User: The target is a B box-type domain-containing protein from Ignisphaera aggregans.

Target sequence: MILSLYAKNCDICNEKPAKFVCPKCGRYLCEEHYNKRREVCSACVEALCDVCRTALATSRCVLCGRKVCHNCAIELDEVRRVCYNCFTTYGTDVRKDLKFSGLLGV

Starting minibinder sequence: WFHFNNMDSEEDREFILEILENMRRKLRRYRRRIKRAKKSGDKAEAKILREEFKDMKKIHRSFLKKLEKDAEEDKDDELLKRIKQLLKEISQ

Predicted complex (target, then binder):
């Protein structure tokens, strides 16, 4: 039996030996699932903010659905976010529409 | 004689000012985190934070420039002053 039974396999594919550890999430990665240019795993690349492509997304814009990090979104309330592009497009009308549906709750 | 025709406008101005203050808080937080990471010798964290900070500043500057144009067109001198001050802070 080959020694690969004792090696930690890639957390994404579970097929190849891990050679890297992602500094953002701690996953063990093979060469195919570690992005050397960004120095993070492919799962973290997919979880990146769609606006800046640098920070991990924490939510989605309620208007366009793009993944956004805390730096690229405006907080409408404790849970709802809108990206800066959508806010500049719709202005404060976005806030009024969302706020009126639950004013006392916010 | 009292005029209440700017009630939505005043609430909107207060929300915009809150957005600006949140931007300022994020700016200060990143500067502290980067300074701390450099001091501790954590080169990987410092690099990640600097890249995030650079992109945050770019996004916020772009938004502030659009908001500056709107404030100039509306002749809102108080808001314009606040926007210009934040743009200066981002450039430091």
């Amino acid at each position: 039996m080959i020694l690969s039974l004792y090696a930690k396999n890639c957390d994404i594919c579970n097929e190849k030996p891990a050679k890297f550890v992602c500094p953002k999430c701690g996953r063990y990665l093979c060469e195919e699932h570690y992005n050397k240019r960004r120095e993070v795993c492919s799962a973290c690349v997919e979880a990146l903010c769609d606006v800046c492509r640098t920070a991990l997304a924490t939510s989605r814009c309620v208007l366009c659905g793009r993944k956004v990090c805390h730096n690229c979104a405006i907080e409408l309330d404790e849970v709802r976010r809108v990206c800066y592009n959508c806010f500049t497009t719709y202005g404060t009308d976005v806030r009024k529409d969302l706020k009126f549906s639950g004013l006392l709750g916010v | 004689w009292f005029h209440f025709n700017n009630m939505d406008s005043e609430e909107d101005r207060e929300f915009i000012l809150e957005i600006l203050e949140n931007m300022r808080r994020k700016l200060r937080r990143y500067r502290r985190r980067i300074k701390r990471a450099k001091k501790s010798g954590d080169k990987a964290e410092a690099k990640i934070l600097r890249e995030e900070f650079k992109d945050m500043k770019k996004i916020h500057r772009s938004f502030l420039k659009k908001l500056e144009k709107d404030a100039e067109e509306d002749k809102d001198d108080e808001l314009l002053k606040r926007i210009k001050q934040l743009l200066k802070e981002i450039s430091q």

Reply: All structures and binding effects here are computed estimates that only experiments could confirm.

User: Is F4L/K47R/S91A in the binder predicted to improve the fit with the target?

Reply: Yes, predicted binding improves, and this candidate becomes the baseline. On helix 2, R47 keeps the lysine's salt bridge to target E39 and also rests against that residue, possibly helped by its broad, flat charged group. Binder positions 4 and 91 have no persistent contact before or after, and binder D55 loses its packing against target T54. No single substitution can be credited.

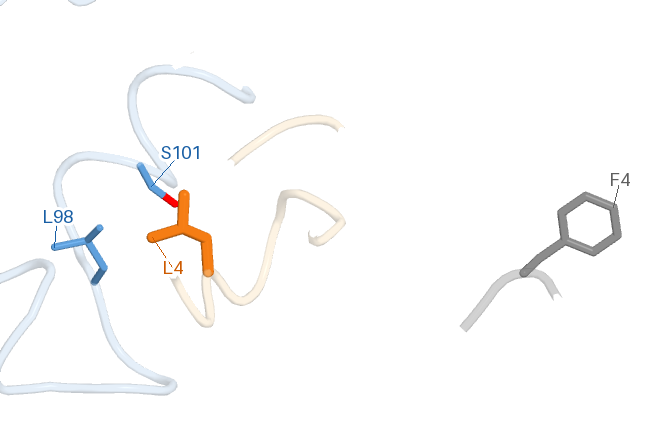
F4L near target L98 and S101, with the old binder overlaid on the new pose; old side chains are gray, new ones orange and target residues blue. These views use one predicted model apiece and draw its polar contacts as dashes; the text follows the consensus of the predictions, so the two can differ.

User: Does H3Y/L4G/K26Q/R47N sacrifice predicted binding strength?

Reply: Yes, a great deal, and no reliable complex is predicted, so the baseline stays. Binder K26 had hydrogen-bonded to the backbone of target H70, and binder R47 had paired with target E39. Neutral asparagine cannot keep that salt bridge, which may contribute. Binder positions 3 and 4 had no lasting contacts to lose.

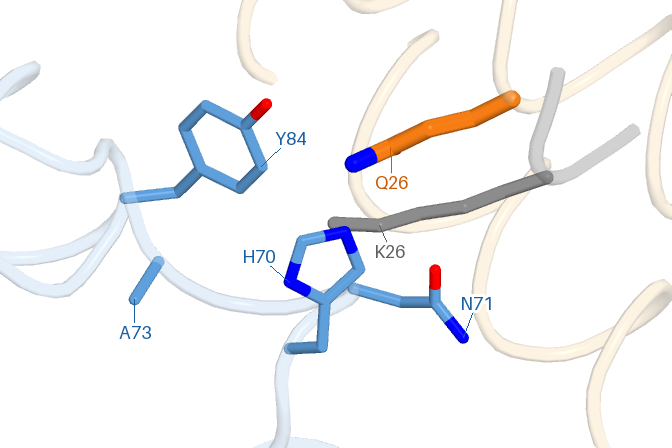
K26Q beside target H70, N71, A73 and Y84.

User: Which direction does modelled binding move with M7I/I59V?

Reply: Upward in the prediction, and both substitutions join the baseline. I7 grazes target T92, where methionine made no regular contact. The smaller V59 still sits against target C72 and Y84 but leaves C52. Binder D55 regains packing with target T54, while binder F63 loses target T88. These small exchanges do not clearly explain the gain.

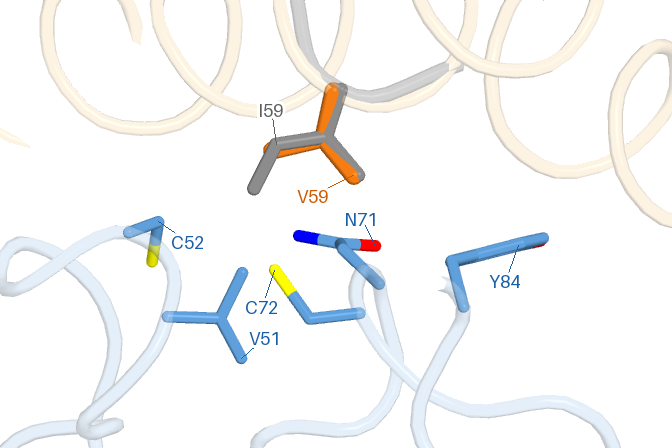
I59V among target V51, C52, N71, C72 and Y84.

User: Evaluate K26E/E51Y/F63S: is it expected to be a better, worse or equivalent binder?

Reply: A far worse binder is expected, with no dependable placement, and it is dropped. Binder F63 had lain against target Y84 and F87, an aromatic patch that small, polar serine probably cannot cover. K26E also reverses the charge beside the backbone of target H70, while E51Y alters a residue that only skimmed target T54.

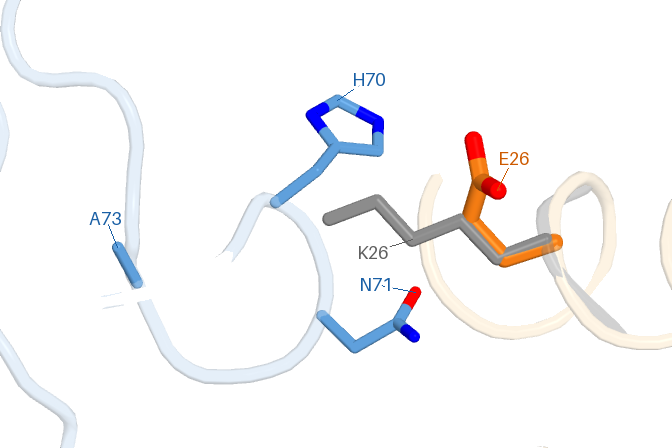
K26E overlaid on the baseline pose, near target H70, N71 and A73.

User: Is the N6Q/D12H/D55V/H60G candidate predicted to bind worse?

Reply: No, about equally in the prediction, and it is not adopted. Binder Q6 loses a backbone hydrogen bond to target T92, and binder G60 gives up target N71 and Y84. H12 trades a salt bridge to target K96 for packing on R95 and K96, while V55 trades a hydrogen bond to target T54 for packing on C52. The binder shifts and its E18 pairs with target K99, so new contacts may offset the losses.

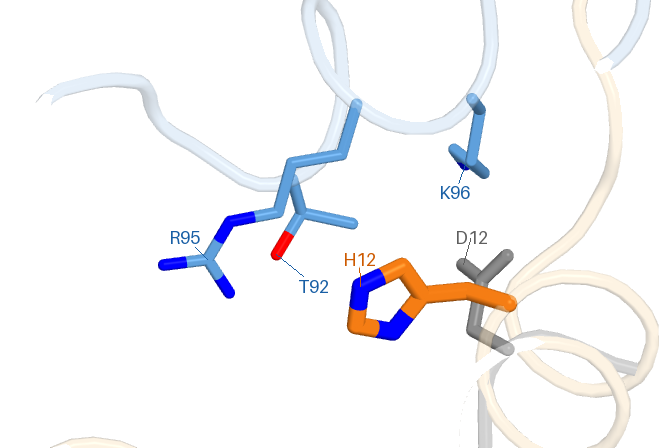
D12H with target T92, R95 and K96.

User: How should F2H/N6H/I19V/I48Q rank against the baseline in computed binding?

Reply: Below the baseline, which stays. Binder positions 2 and 6 let go of target T88, G91 and T92. The shorter V19 reaches target I74 but no longer F87, and polar Q48 loses the isoleucine's hold on target P23 and K24. A new hydrogen bond from binder K26 to the backbone of target A73 apparently cannot compensate.

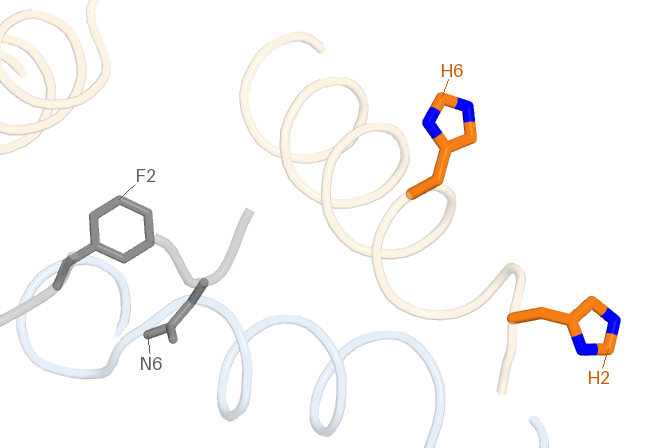
F2H and N6H, with the old binder overlaid on the new pose.

User: Does F2M/D12N/I19K improve complementarity at the modelled interface?

Reply: No, predicted binding worsens sharply, without a credible bound arrangement, and the candidate is set aside. I19K puts a charge where isoleucine met hydrophobic target I74 and F87, which is probably costly. D12N also removes the charge that paired with target K96, and F2M removes the ring lying against target T88 and G91.

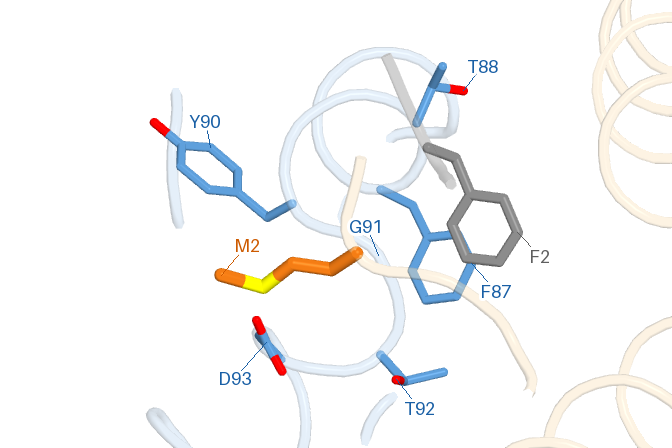
F2M overlaid on the baseline pose, near target F87, T88, G91 and T92.

User: Is W1S/K84R expected to sacrifice binding strength?

Reply: No, predicted strength is preserved, though the baseline is unchanged. Serine loses the tryptophan's contact with target T88, suggesting that this terminal contact matters little. Binder position 84, on helix 3, does not engage the target as either lysine or arginine.

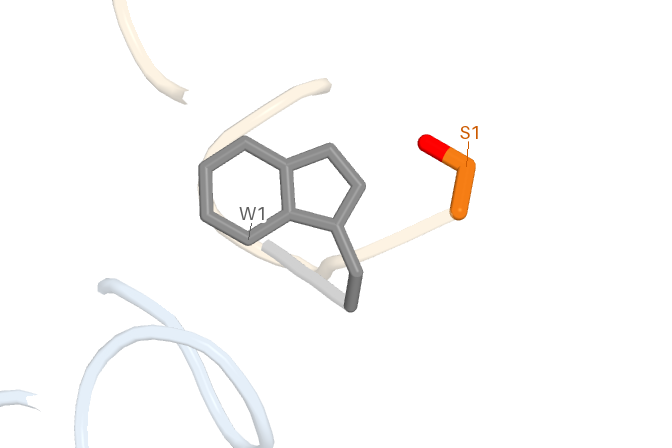
W1S, with the old binder overlaid on the new pose.

User: Which way does predicted binding move with F2I/E52K/V59K?

Reply: Steeply downward, leaving the modelled placement uncertain, so nothing is kept. Binder E52 had formed a salt bridge with target K24, which lysine would likely repel. V59K brings a long, charged side chain into the nonpolar contact with target C72 and Y84, and F2I removes the ring beside target T88. Their separate costs are unknown.

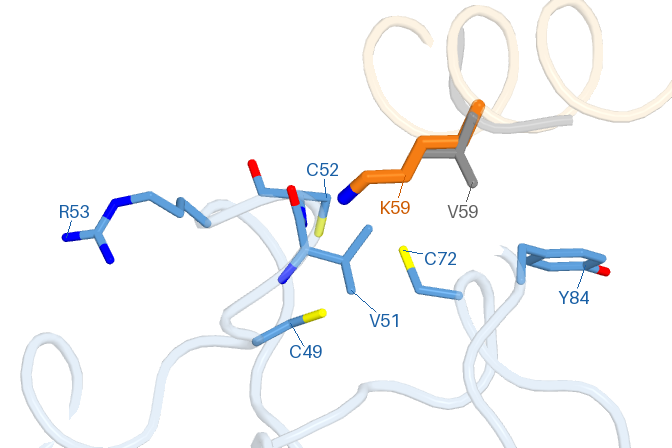
V59K overlaid on the baseline pose, among target V51, C52, C72 and Y84.

User: Evaluate K26H/E52T/V59W: better, worse or equivalent in the predictions?

Reply: It is a much worse predicted binder, with no trustworthy pose, and is discarded. Tryptophan may be too bulky for the space that binder V59 fills against target C72 and Y84. Threonine cannot sustain the salt bridge to target K24, and histidine may not reach the backbone of target H70 as lysine did.

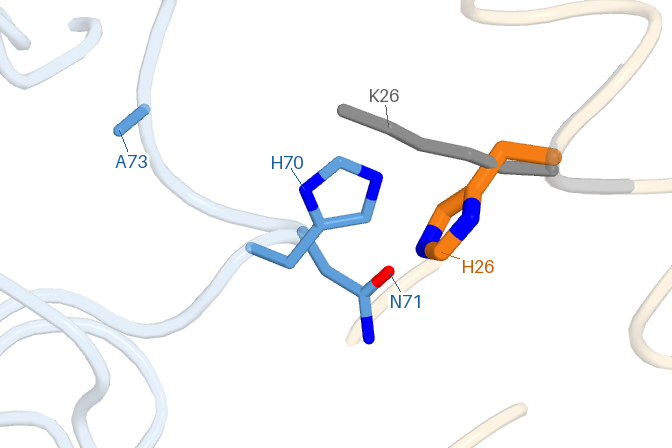
K26H overlaid on the baseline pose, near target H70, N71 and A73.

User: Is F15A/M56E/F63L expected to bind the target worse?

Reply: Yes, far worse, with no convincing complex predicted, and the baseline holds. Binder F15 had covered target I74, F87 and R95, while binder F63 met target Y84 and F87. Removing both rings plausibly hollows out the hydrophobic centre of the interface. M56E also adds a charge where methionine leaned on target N71.

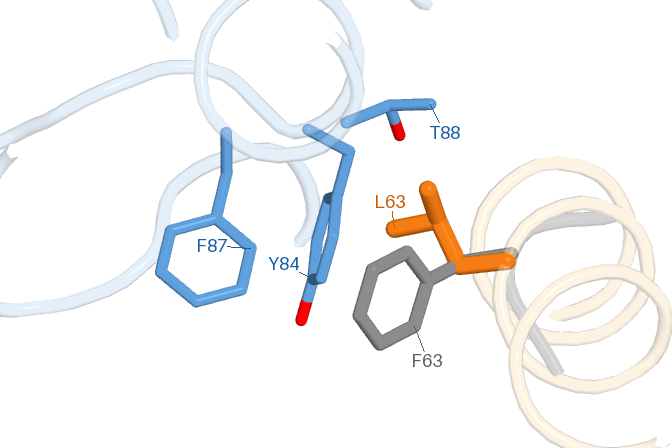
F63L overlaid on the baseline pose, beside target Y84, F87 and T88.

User: Where does F2V/E11V/D12E/I16T rank in predicted binding?

Reply: Below the baseline, so it is not carried forward. Binder V2 and T16 no longer hold the target's surface around F87, T88 and T92, and binder M23 loses target Y84. V11 touches target F100, while E12 takes over the salt bridge to target R95 and binder E18 gains one to target K99. Since charge pairing persists, lost packing seems the likelier cause.

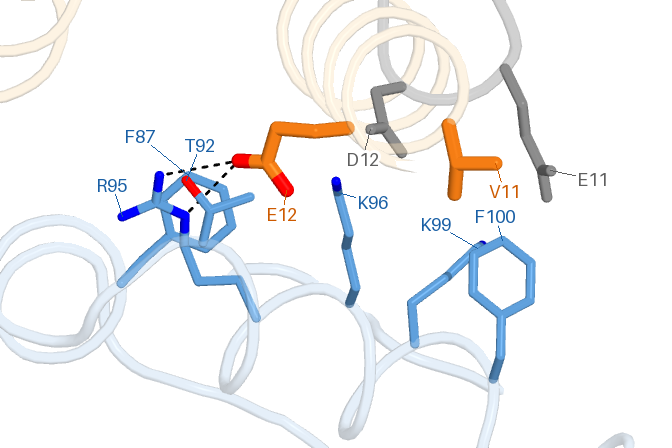
D12E and E11V with target T92, R95, K96, K99 and F100.

User: Is D12N/I48T/E52L predicted to make the interface more complementary?

Reply: No, predicted binding falls greatly, the binder cannot be placed reliably, and the baseline remains. Binder D12 and E52 had paired with target K96 and K24, respectively, and both replacements are neutral. I48T also shrinks the hydrophobic surface offered to target P23 and K24. Weakening attachments on both helices together may explain the size of the drop.

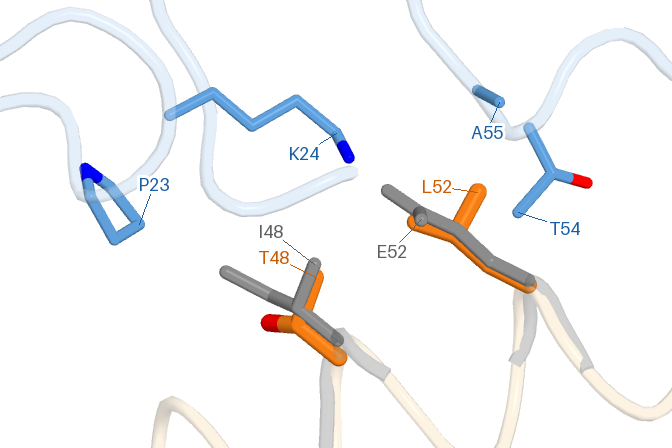
E52L and I48T overlaid on the baseline pose, near target P23, K24, T54 and A55.

User: Does I7Y/E11D/F15V/H60K give up computed binding strength?

Reply: Yes, the computed loss is large, and the candidate is dropped. V15 abandons target I74, F87 and R95 for L104. The pose shifts, binder D12 and I16 lose target T92, and the salt bridge to target K96 breaks, suggesting that helix 1 is unseated. Y7 finds no stable partner. D11 pairs with target K99 instead of R95, and K60 hydrogen-bonds to target N71 and Y84, apparently without making up the difference.

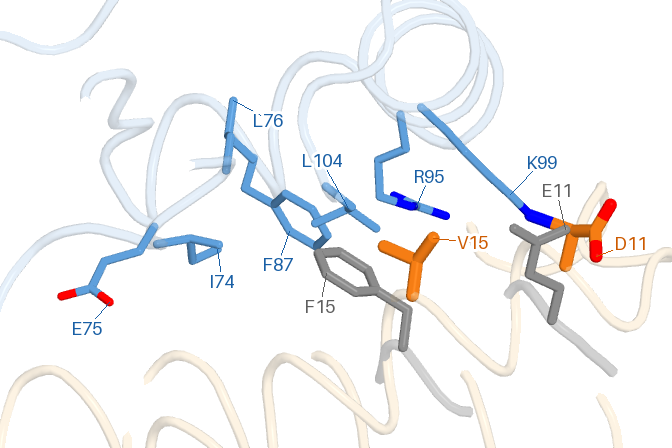
F15V and E11D with target I74, F87, R95, K99 and L104.

User: In which direction does H3N/L27A/E45R/D55G move predicted binding?

Reply: Strongly upward in the prediction, making this the new baseline. G55 gives up the aspartate's hydrogen bond to target T54 and only brushes C52 and T54. R45 lightly touches target P23, while binder positions 3 and 27 remain unengaged. Binder D12 gains a salt bridge to target R95 and binder F63 regains target T88, though binder I16 loses target T92. Glycine might let helix 2 settle without burying a charge, but the contacts do not establish the cause.

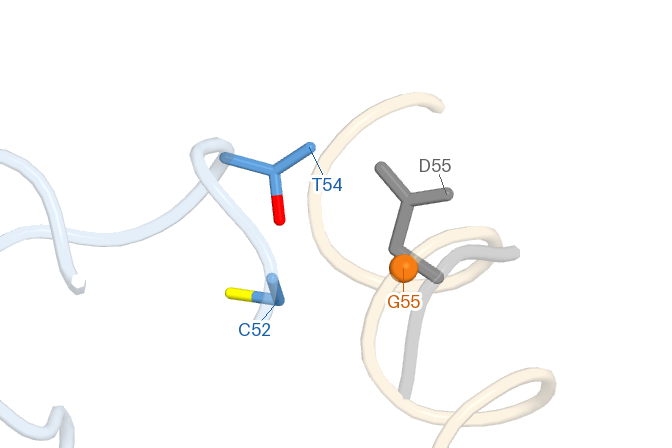
D55G beside target C52 and T54.

User: Evaluate F2N/K58D/D70A/K84R: a better, worse or equivalent predicted binder?

Reply: Equivalent in the prediction, and not adopted. None of these binder positions holds the target persistently in the current baseline, including F2, which did earlier. That may be why even a charge reversal is tolerated. N2 just reaches target T88, while binder F63 loses its contact there.

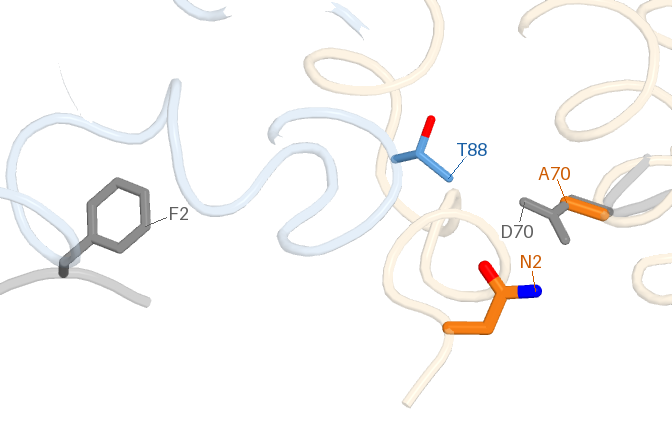
F2N and D70A with target T88, the old binder overlaid on the new pose.

User: Will F2Y/E11L/E51Q/G55S bind worse, according to the predictions?

Reply: Yes, it is predicted to bind worse, so the baseline stands. L11 loses the salt bridge to target K99, although binder F15 now touches that lysine. Y2 stays unengaged, and Q51 still only skims target T54. S55 restores a hydrogen bond and packing with target T54, a reminder that an added hydrogen bond need not mean an overall gain.

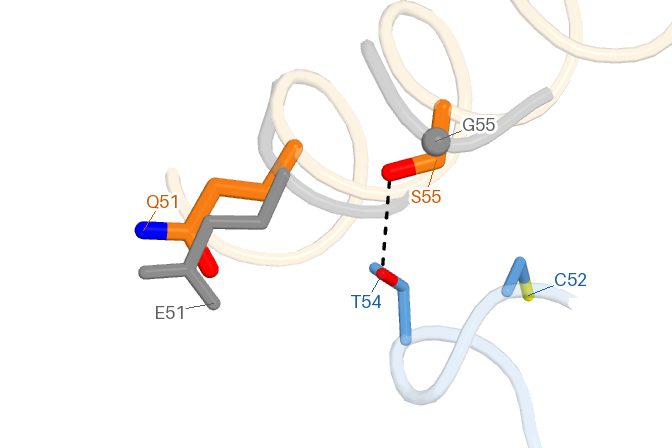
G55S and E51Q near target C52 and T54.

User: How does N5Y/D8E/R45A/E51K rank against the baseline in modelled binding?

Reply: Below it, and these substitutions are left out. A45 loses the light touch on target P23, and E8 grazes target K96 but no longer K99. K51 settles against target T54, while Y5 makes no lasting contact. These modest changes leave the decline largely unexplained.

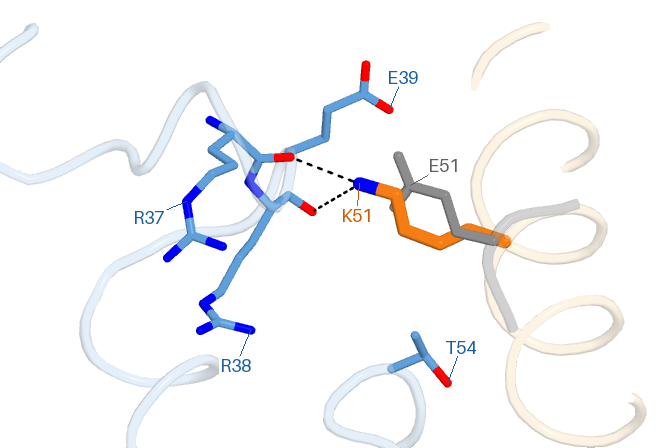
E51K with target R37, R38, E39 and T54.

User: Which design is best overall, and what does this target want from a binder?

Reply: The best carries H3N/F4L/M7I/L27A/E45R/K47R/D55G/I59V/S91A. It is predicted to bind far better than the start, with a confidently modelled interface.

Final sequence: WFNLNNIDSEEDREFILEILENMRRKARRYRRRIKRAKKSGDKARARILREEFKGMKKVHRSFLKKLEKDAEEDKDDELLKRIKQLLKEIAQ

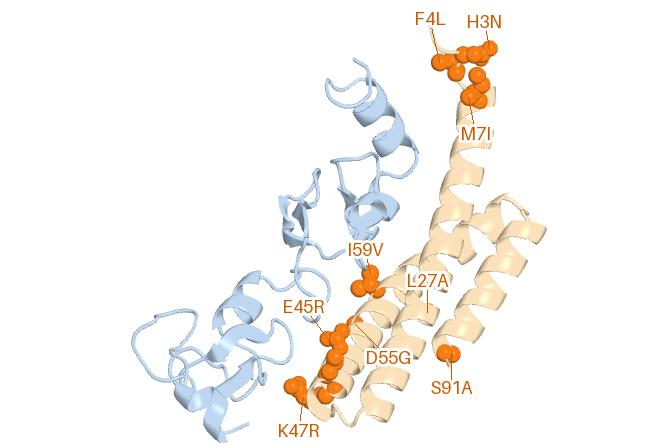
The final complex, with the target pale blue, the binder pale orange and side chains that differ from the start as orange spheres.

The predictions favor a hydrophobic centre shared by two binder helices. Aromatic F15 and F63, with nonpolar I19, M23 and compact V59, cover the target's V51, C72, I74, Y84 and F87. Hydrophobic binder I48 extends the interface to target P23 and K24.

Around that centre they favor complementary charges: acidic binder E11 and D12 facing target K99 and R95, binder E52 facing target K24, and binder R47 facing target E39. Binder K26, Y30 and H60 add hydrogen bonds to the target's H70 and N71 loop, although one candidate loses H60 at no net cost. Glycine at binder position 55 accompanies a large gain but is never tested alone.

Because every candidate combines substitutions, these preferences are inferences. The predictions argue against shrinking the rings at binder positions 15 and 63, putting charge at 19 or 59, crowding 59 with a bulky ring, or replacing K26 or E52.